# Antibody variants against a bacterial DP-EP family protein

The target was a bacterial protein of the DP-EP family, and the binder was an antibody Fv.

Target sequence: MSVQNIQVTVSLDASNTPVFNYAPAGPVVVTESGTQIVYSLQDKTGKGLSFAGAAFATPFDRVIDAVELLNETTLALYDTDTIGGETGFRLVFNIAGSTLQLCSPDPQVINKDVK

Starting Fv: VH: EVQLVESGGGLVQPGGSLRLSCAASGFIFSDYFMNWVRQAPGKGLEWVGEILGGTPSSTTHYAESVKGRFTISRDDSKNSLYLQMNSLKTEDTAVYYCAREEPIPLENYLVIFALDPWGQGTTVTVSS VL: DIVMTQTPLSLSVTPGQPASISCKSSQSLSRSNGKAYFNWVLQKPGQSPQRLIYEASNGLSGVPDRFSGSGSGTDFTLKISRVEAEDVGVYYCMQTGILSTFGQGTKLEIK

Backbone model:
Amino acid sequence: MSVQNIQVTVSLDASNTPVFNYAPAGPVVVTESGTQIVYSLQDKTGKGLSFAGAAFATPFDRVIDAVELLNETTLALYDTDTIGGETGFRLVFNIAGSTLQLCSPDPQVINKDVK
Amino acid sequence: EVQLVESGGGLVQPGGSLRLSCAASGFIFSDYFMNWVRQAPGKGLEWVGEILGGTPSSTTHYAESVKGRFTISRDDSKNSLYLQMNSLKTEDTAVYYCAREEPIPLENYLVIFALDPWGQGTTVTVSS
Amino acid sequence: DIVMTQTPLSLSVTPGQPASISCKSSQSLSRSNGKAYFNWVLQKPGQSPQRLIYEASNGLSGVPDRFSGSGSGTDFTLKISRVEAEDVGVYYCMQTGILSTFGQGTKLEIK
Repeated sequence: MSVQNIQVTVSLDASNTPVFNYAPAGPVVVTESGTQIVYSLQDKTGKGLSFAGAAFATPFDRVIDAVELLNETTLALYDTDTIGGETGFRLVFNIAGSTLQLCSPDPQVINKDVK
Repeated sequence: EVQLVESGGGLVQPGGSLRLSCAASGFIFSDYFMNWVRQAPGKGLEWVGEILGGTPSSTTHYAESVKGRFTISRDDSKNSLYLQMNSLKTEDTAVYYCAREEPIPLENYLVIFALDPWGQGTTVTVSS
Repeated sequence: DIVMTQTPLSLSVTPGQPASISCKSSQSLSRSNGKAYFNWVLQKPGQSPQRLIYEASNGLSGVPDRFSGSGSGTDFTLKISRVEAEDVGVYYCMQTGILSTFGQGTKLEIK
């Protein structure tokens, strides 16, 4: 199984607005079926963030067919078939001591081009 | 091999300015967070600040002791990290190190973050 | 800011004997997954600082098995089971949370 690792770092700007950094940068490109895409959280906000999941606008396009919370700081997305395309999603986070959730302000984009 | 080499240290008067550089090689510089750490003569290590990598690569954070006087920047096309120091004080006298923040995978998909590697350091002396 | 307090600040050890260094943070460093935003840094005489061990039992490549780290929350410990001459230097604890901070350092010497 091919694995792609992405670090997401969440910090606060001077106005206490969450800022998201992704390494490596840019859309996730998948060229093999059976790819696992793993997001690892680095929380620099001091607010006790943890992954809650991922939210998809087009969840039935079959580009990504599963999401798994491996632990509170590690989220995995899976592609298990050969259906290609582009999909977007937002990362969703729990906030310690709050009933509110945080989501990434811009969609994460996966480009799947399986040969 | 991963290497970091600082330069630009020297003697400067209080109130002066100095710009330090850190040349990086052996890794994809743009994907890594970079840090400045200093060590005053005979003293311990003091974190100065960081600049994040990836997208966006311009987010910075500073220790309170240098906020407003020091600016960290990076030029990913030149694999270079910079520290602009303004309004220098005698207490800014130190060896300045650059260091890469490296994600370290642990068991059960856990990751921690440590500074590795460190440069050799460049000496800044702020004195009349 | 998170204050890191090390004890002792100086340690003189006979070769082959154990050594223990404690670090206490002013706030909990534990993440929700039980792992801490914490690591150790060693500065040998005349050298730049270098990353040391972050967790005891799983050791990093190039770190001798005689080094082990433990602790959670606010209390962390570095142990050396048998001190050797090459272990001399200053040991710093470091937290890497919101704004990184170091302990004051513990100077390890051989007597």

The site lay largely on strands, including target Q7, T9, N21, Y22, S40 through D43, L70, N71 and T74, with loops supplying residues such as P24, K44, G48, E72 and T73. Antibody residues are labelled heavy or light and numbered sequentially along each chain. All structures and binding outcomes here were computed, and would need testing at the bench.

## 1. Heavy Y109W and light S32E

In the starting design, heavy Y109 in CDR-H3 lay against target L70 and T74 and made a backbone hydrogen bond to T74, while light S32 in CDR-L1 hydrogen-bonded to target E72. The double mutant was expected to be a weaker binder and was dropped. It could not be placed reliably on the target. Glutamate may have been repelled by target E72, or tryptophan may have been too bulky.

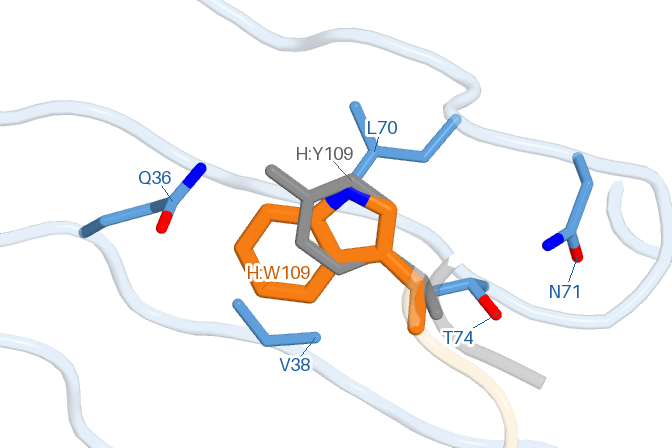
Heavy Y109W, with the old side chain gray, the new one orange, and target residues including L70, N71 and T74 blue. Throughout, dashed lines are the polar contacts of just the one model drawn; the text follows the consensus of the predictions, so the two can differ.

## 2. Heavy L52Q

Glutamine replaced heavy L52, a CDR-H2 residue resting on target N21. This variant was expected to be a weaker binder than the start. Its binding geometry was uncertain, but leucine's nonpolar surface may have suited the spot better than an amide, even beside a polar residue.

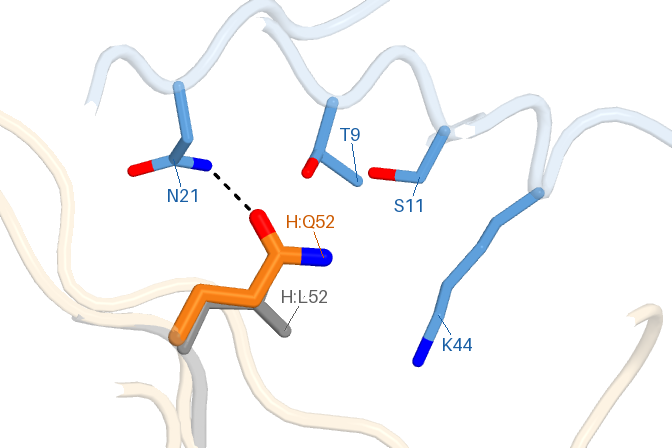
Heavy L52Q beside target T9, S11, N21 and K44.

## 3. Heavy D31I

Heavy D31 in CDR-H1, which touched target P24, became isoleucine. The expected result was a weaker binder, so the start remained the working design. No dependable model of the complex emerged, and the original proline contact did not explain the preference for aspartate.

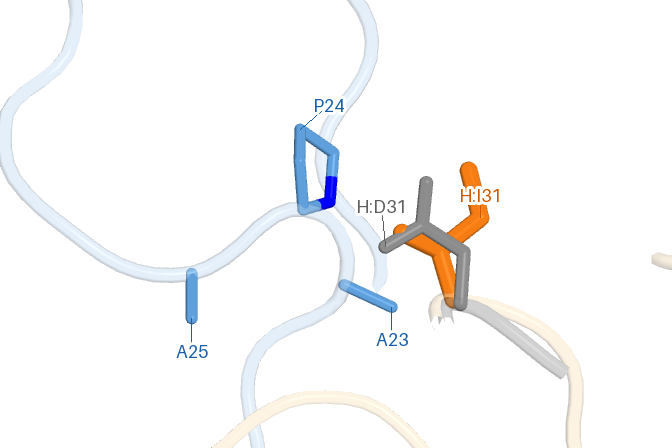
Heavy D31I near target A23, P24 and A25.

## 4. Heavy E50Q and heavy F113A

Heavy E50 in CDR-H2 formed a salt bridge with target K44, and heavy F113 in CDR-H3 covered target Q7 and Q42. With both mutated, the Fv was expected to be a much weaker binder, and its position on the target was unresolved. Removing either the charge or the aromatic ring could have been responsible.

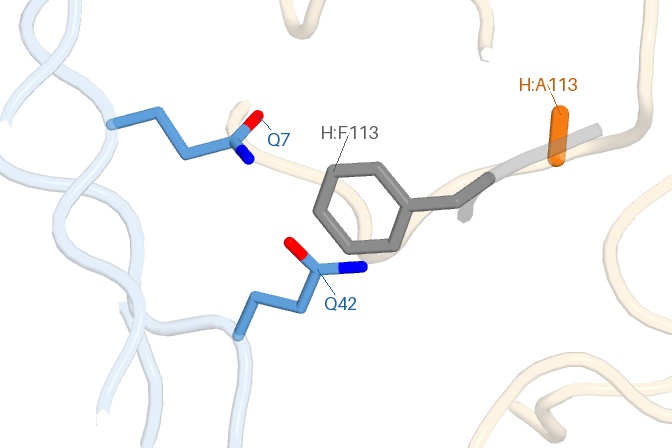
Heavy F113A with target Q7 and Q42, the variant overlaid on the working design's pose.

## 5. Heavy F113L and light N33I

Here leucine replaced the heavy F113 ring over target Q7 and Q42, and isoleucine replaced light N33, a CDR-L1 residue hydrogen-bonded to target T73. A much weaker binder was expected, with no convincing bound arrangement. Leucine lacks a flat aromatic face and isoleucine's side chain cannot hydrogen-bond, so either mutation may have been costly.

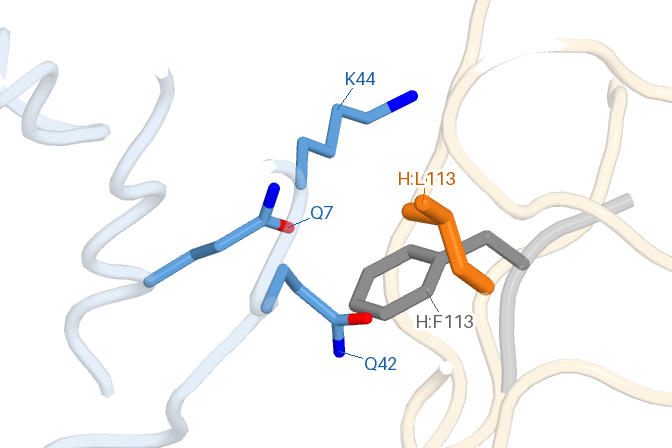
Heavy F113L alongside target Q7, Q42 and K44.

## 6. Heavy E50D and heavy T55S

Each mutation removed one carbon from a CDR-H2 side chain. Heavy E50 had paired with target K44, while heavy T55 had touched target A25 and shared a backbone-to-backbone hydrogen bond with Y22. The variant was expected to be a much stronger binder and became the working design.

Heavy D50 kept the salt bridge, whereas heavy S55 only grazed target F20. Heavy F33 in CDR-H1 gained packing against target Q7, N21 and Y22, although heavy P56 no longer packed against target N21, nor light I98 against target T45. The smaller side chains may have let the Fv settle with heavy F33 better seated. Neither mutation was tested alone, so the credit belonged to the pair.

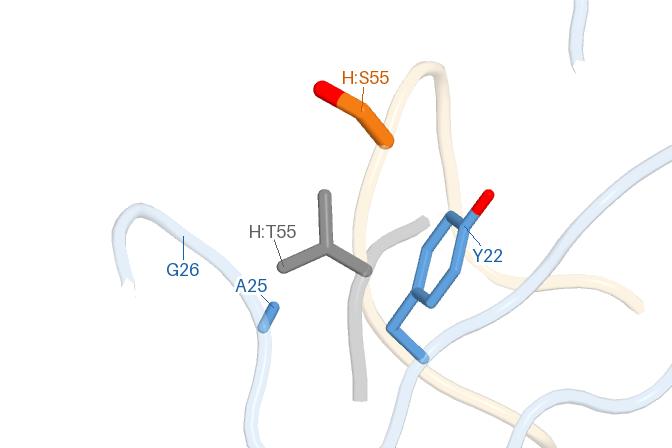
Heavy T55S near target Y22, A25 and G26.

## 7. Light R31S

Light R31 in CDR-L1 lay against target G48. Shortening it to serine was expected to give a much weaker binder than the new working design. The serine made only marginal contact with target L49. Heavy F33 also lost its packing with target Q7, Y22 and A23, and both it and heavy L52 now met target K44. Arginine's reach may therefore have helped to orient the whole Fv.

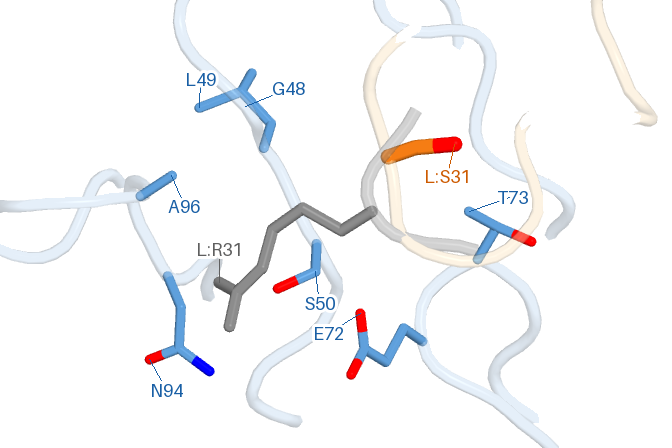
Light R31S among target residues including G48, L49, E72 and A96.

## 8. Heavy Y109H

In the working design, heavy Y109 rested on target L70 and made backbone hydrogen bonds to N71 and T74. With histidine there, the Fv was expected to be a stronger binder, and the mutation was carried forward. The same contacts persisted, so they did not explain the gain. A smaller polar ring may simply have fitted more comfortably.

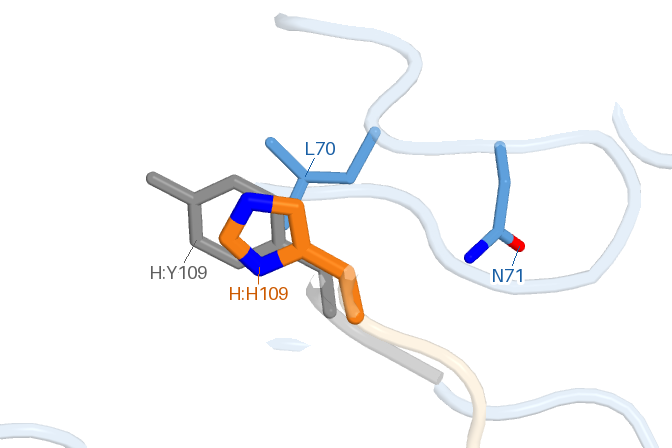
Heavy Y109H beside target L70 and N71.

## 9. Heavy L52K

Lysine replaced heavy L52, which by now contacted both target T9 and N21. The variant was expected to be a much weaker binder and yielded no trustworthy complex. Together with trial 2, this suggested a need for nonpolar packing here. A positive charge near target K44 may have added a penalty.

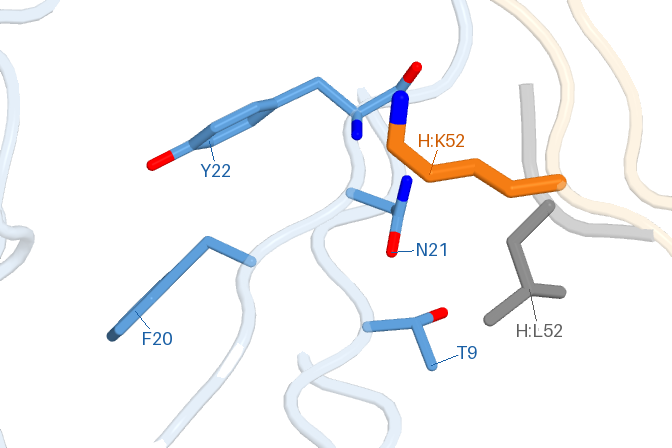
Heavy L52K overlaid on the working design's pose, with target T9, F20, N21 and Y22.

## 10. Heavy F113T and light T96R

Heavy F113 spanned target Q7, S40, L41 and Q42, and light T96 in CDR-L3 made a backbone hydrogen bond to target Q42. Mutating both was expected to produce a much weaker binder. Heavy T113 scarcely reached target Q7 and Q42, and light R96 brought a positive charge close to target K44. Hydrogen bonds from heavy H61 to target S11 and from heavy N108 to target N71 also disappeared. Lost packing and charge repulsion were both plausible causes.

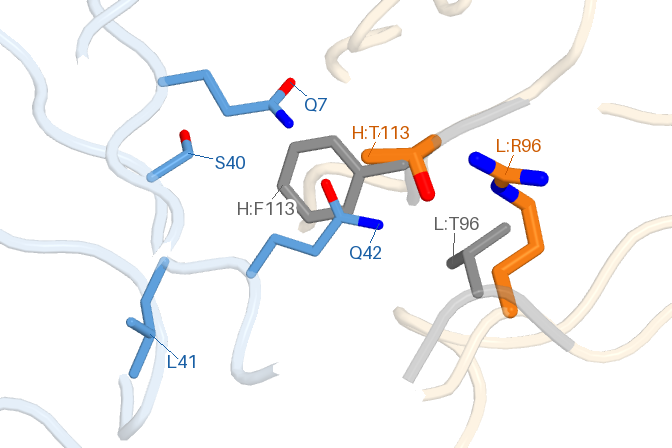
Heavy F113T and light T96R with target Q7, S40, L41 and Q42.

## 11. Heavy P103Y

Heavy P103 in CDR-H3, which only brushed target Q7, became tyrosine. The resulting Fv was expected to be a much weaker binder, and no clear binding mode was found. So light a contact hardly explained the loss. Proline may have held the loop in shape, or tyrosine may have lacked room.

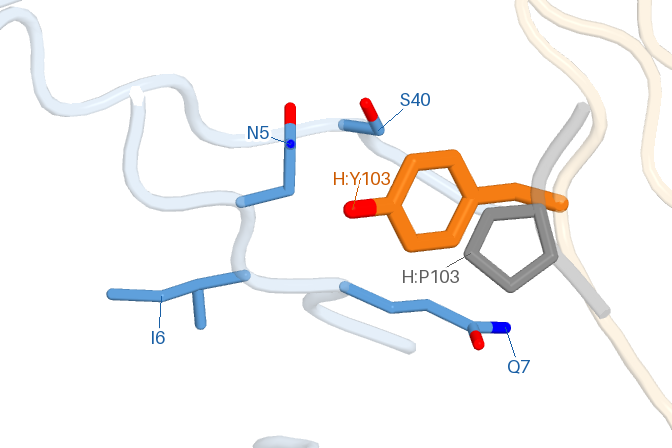
Heavy P103Y near target N5, I6, Q7 and S40.

## 12. Heavy F33E

The ring of heavy F33 sat against target Q7, N21, Y22 and A23. Exchanging it for glutamate was expected to make a weaker binder. Heavy E33 formed a salt bridge with target K44, and CDR-H2 gained contacts with target K44, Y22 and N21. However, heavy E101 lost its hydrogen bond to target Q7, and heavy F113 came away from target S40 and L41. The new charge pair apparently could not repay the loss of the ring and the loosening of CDR-H3.

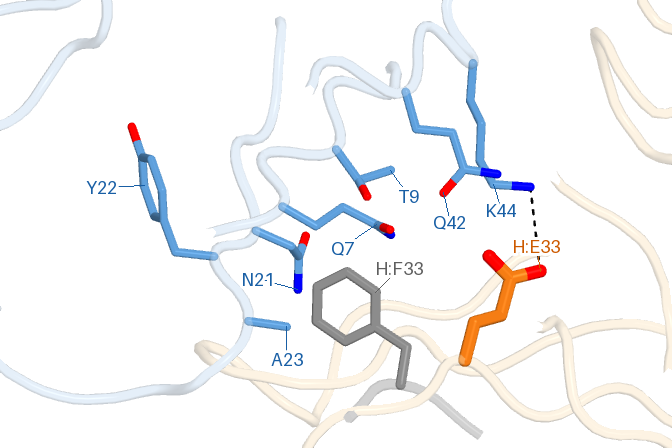
Heavy F33E amid target residues including Q7, N21, Y22 and K44.

## 13. Heavy F33W and heavy E101N

This trial enlarged the heavy F33 ring over target Q7 and N21 through A23. It also shortened and neutralized heavy E101 in CDR-H3, which hydrogen-bonded to target Q7 and Q42. The expectation was a much weaker binder, whose placement remained uncertain. Crowding by tryptophan, lost hydrogen bonds, or both could have been the cause.

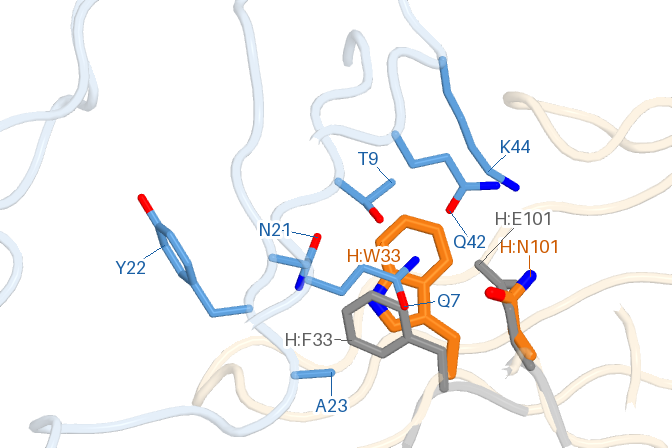
Heavy F33W and heavy E101N overlaid on the working design's pose, near target Q7, N21, Y22 and Q42.

## 14. Heavy L52Q and light I98K

Heavy L52 lay on target T9 and N21, and light I98 in CDR-L3 on target G46. With both made polar, the variant was expected to be a much weaker binder and could not be modelled with confidence. Heavy L52Q had been unfavorable alone, and lysine may have added repulsion from target K44. The working design had changed since trial 2, however, so lysine's share was unclear.

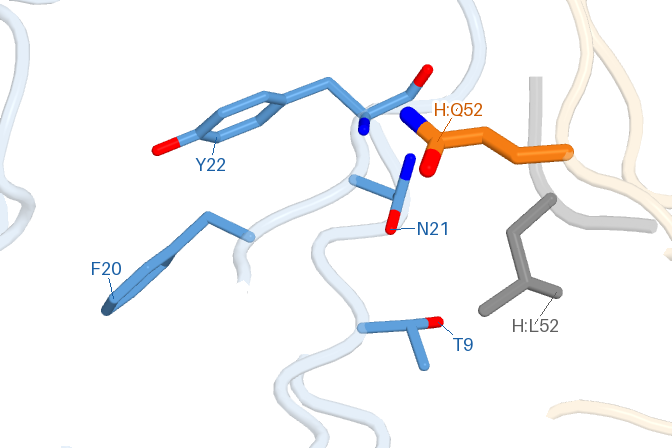
Heavy L52Q superimposed on the working design's pose, beside target T9, F20, N21 and Y22.

## The final design and what the target favored

The best design carried heavy E50D, T55S and Y109H, with the light chain unchanged. It was expected to be a much stronger binder than the start, and its interface was modelled with confidence.

Final Fv: VH: EVQLVESGGGLVQPGGSLRLSCAASGFIFSDYFMNWVRQAPGKGLEWVGDILGGSPSSTTHYAESVKGRFTISRDDSKNSLYLQMNSLKTEDTAVYYCAREEPIPLENHLVIFALDPWGQGTTVTVSS VL: DIVMTQTPLSLSVTPGQPASISCKSSQSLSRSNGKAYFNWVLQKPGQSPQRLIYEASNGLSGVPDRFSGSGSGTDFTLKISRVEAEDVGVYYCMQTGILSTFGQGTKLEIK

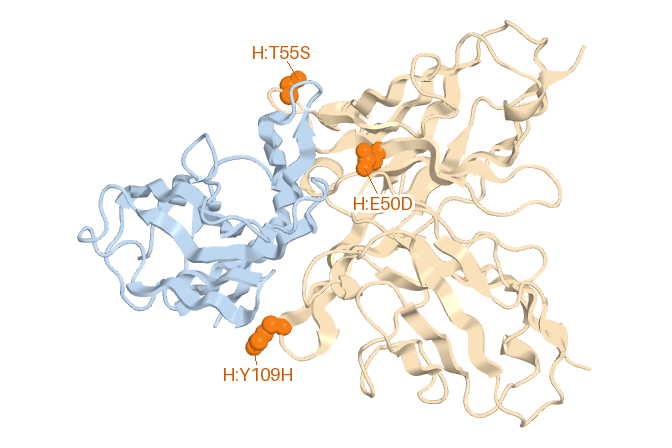
The final complex, with the target pale blue, the binder pale orange, and side chains that differ from the start as orange spheres.

The predictions favored aromatic and aliphatic side chains laid across the target's largely polar strands: heavy F33 over target Q7 and N21 through A23, heavy F113 over target Q7 and S40 through Q42, and heavy L52 on target T9 and N21. Single mutations supported heavy F33 and L52, whereas heavy F113 was only changed in pairs.

Around that packing, the preferred design placed a short acid, heavy D50, at target K44, accompanied by the small heavy S55. Heavy E101 hydrogen-bonded to target Q7 and Q42, and the untested light Y37 to the backbone of target L41 and D43. The predictions also favored the compact ring of heavy H109 at target L70, the long light R31 at target G48 and A96, and keeping heavy D31 and P103.

They argued against polar replacements for heavy L52 and against trading the heavy F33 ring for a salt bridge. On the less certain evidence of paired mutations, they also discouraged shrinking heavy F113, neutralizing the acids at heavy positions 50 and 101, and bringing positive charge near target K44.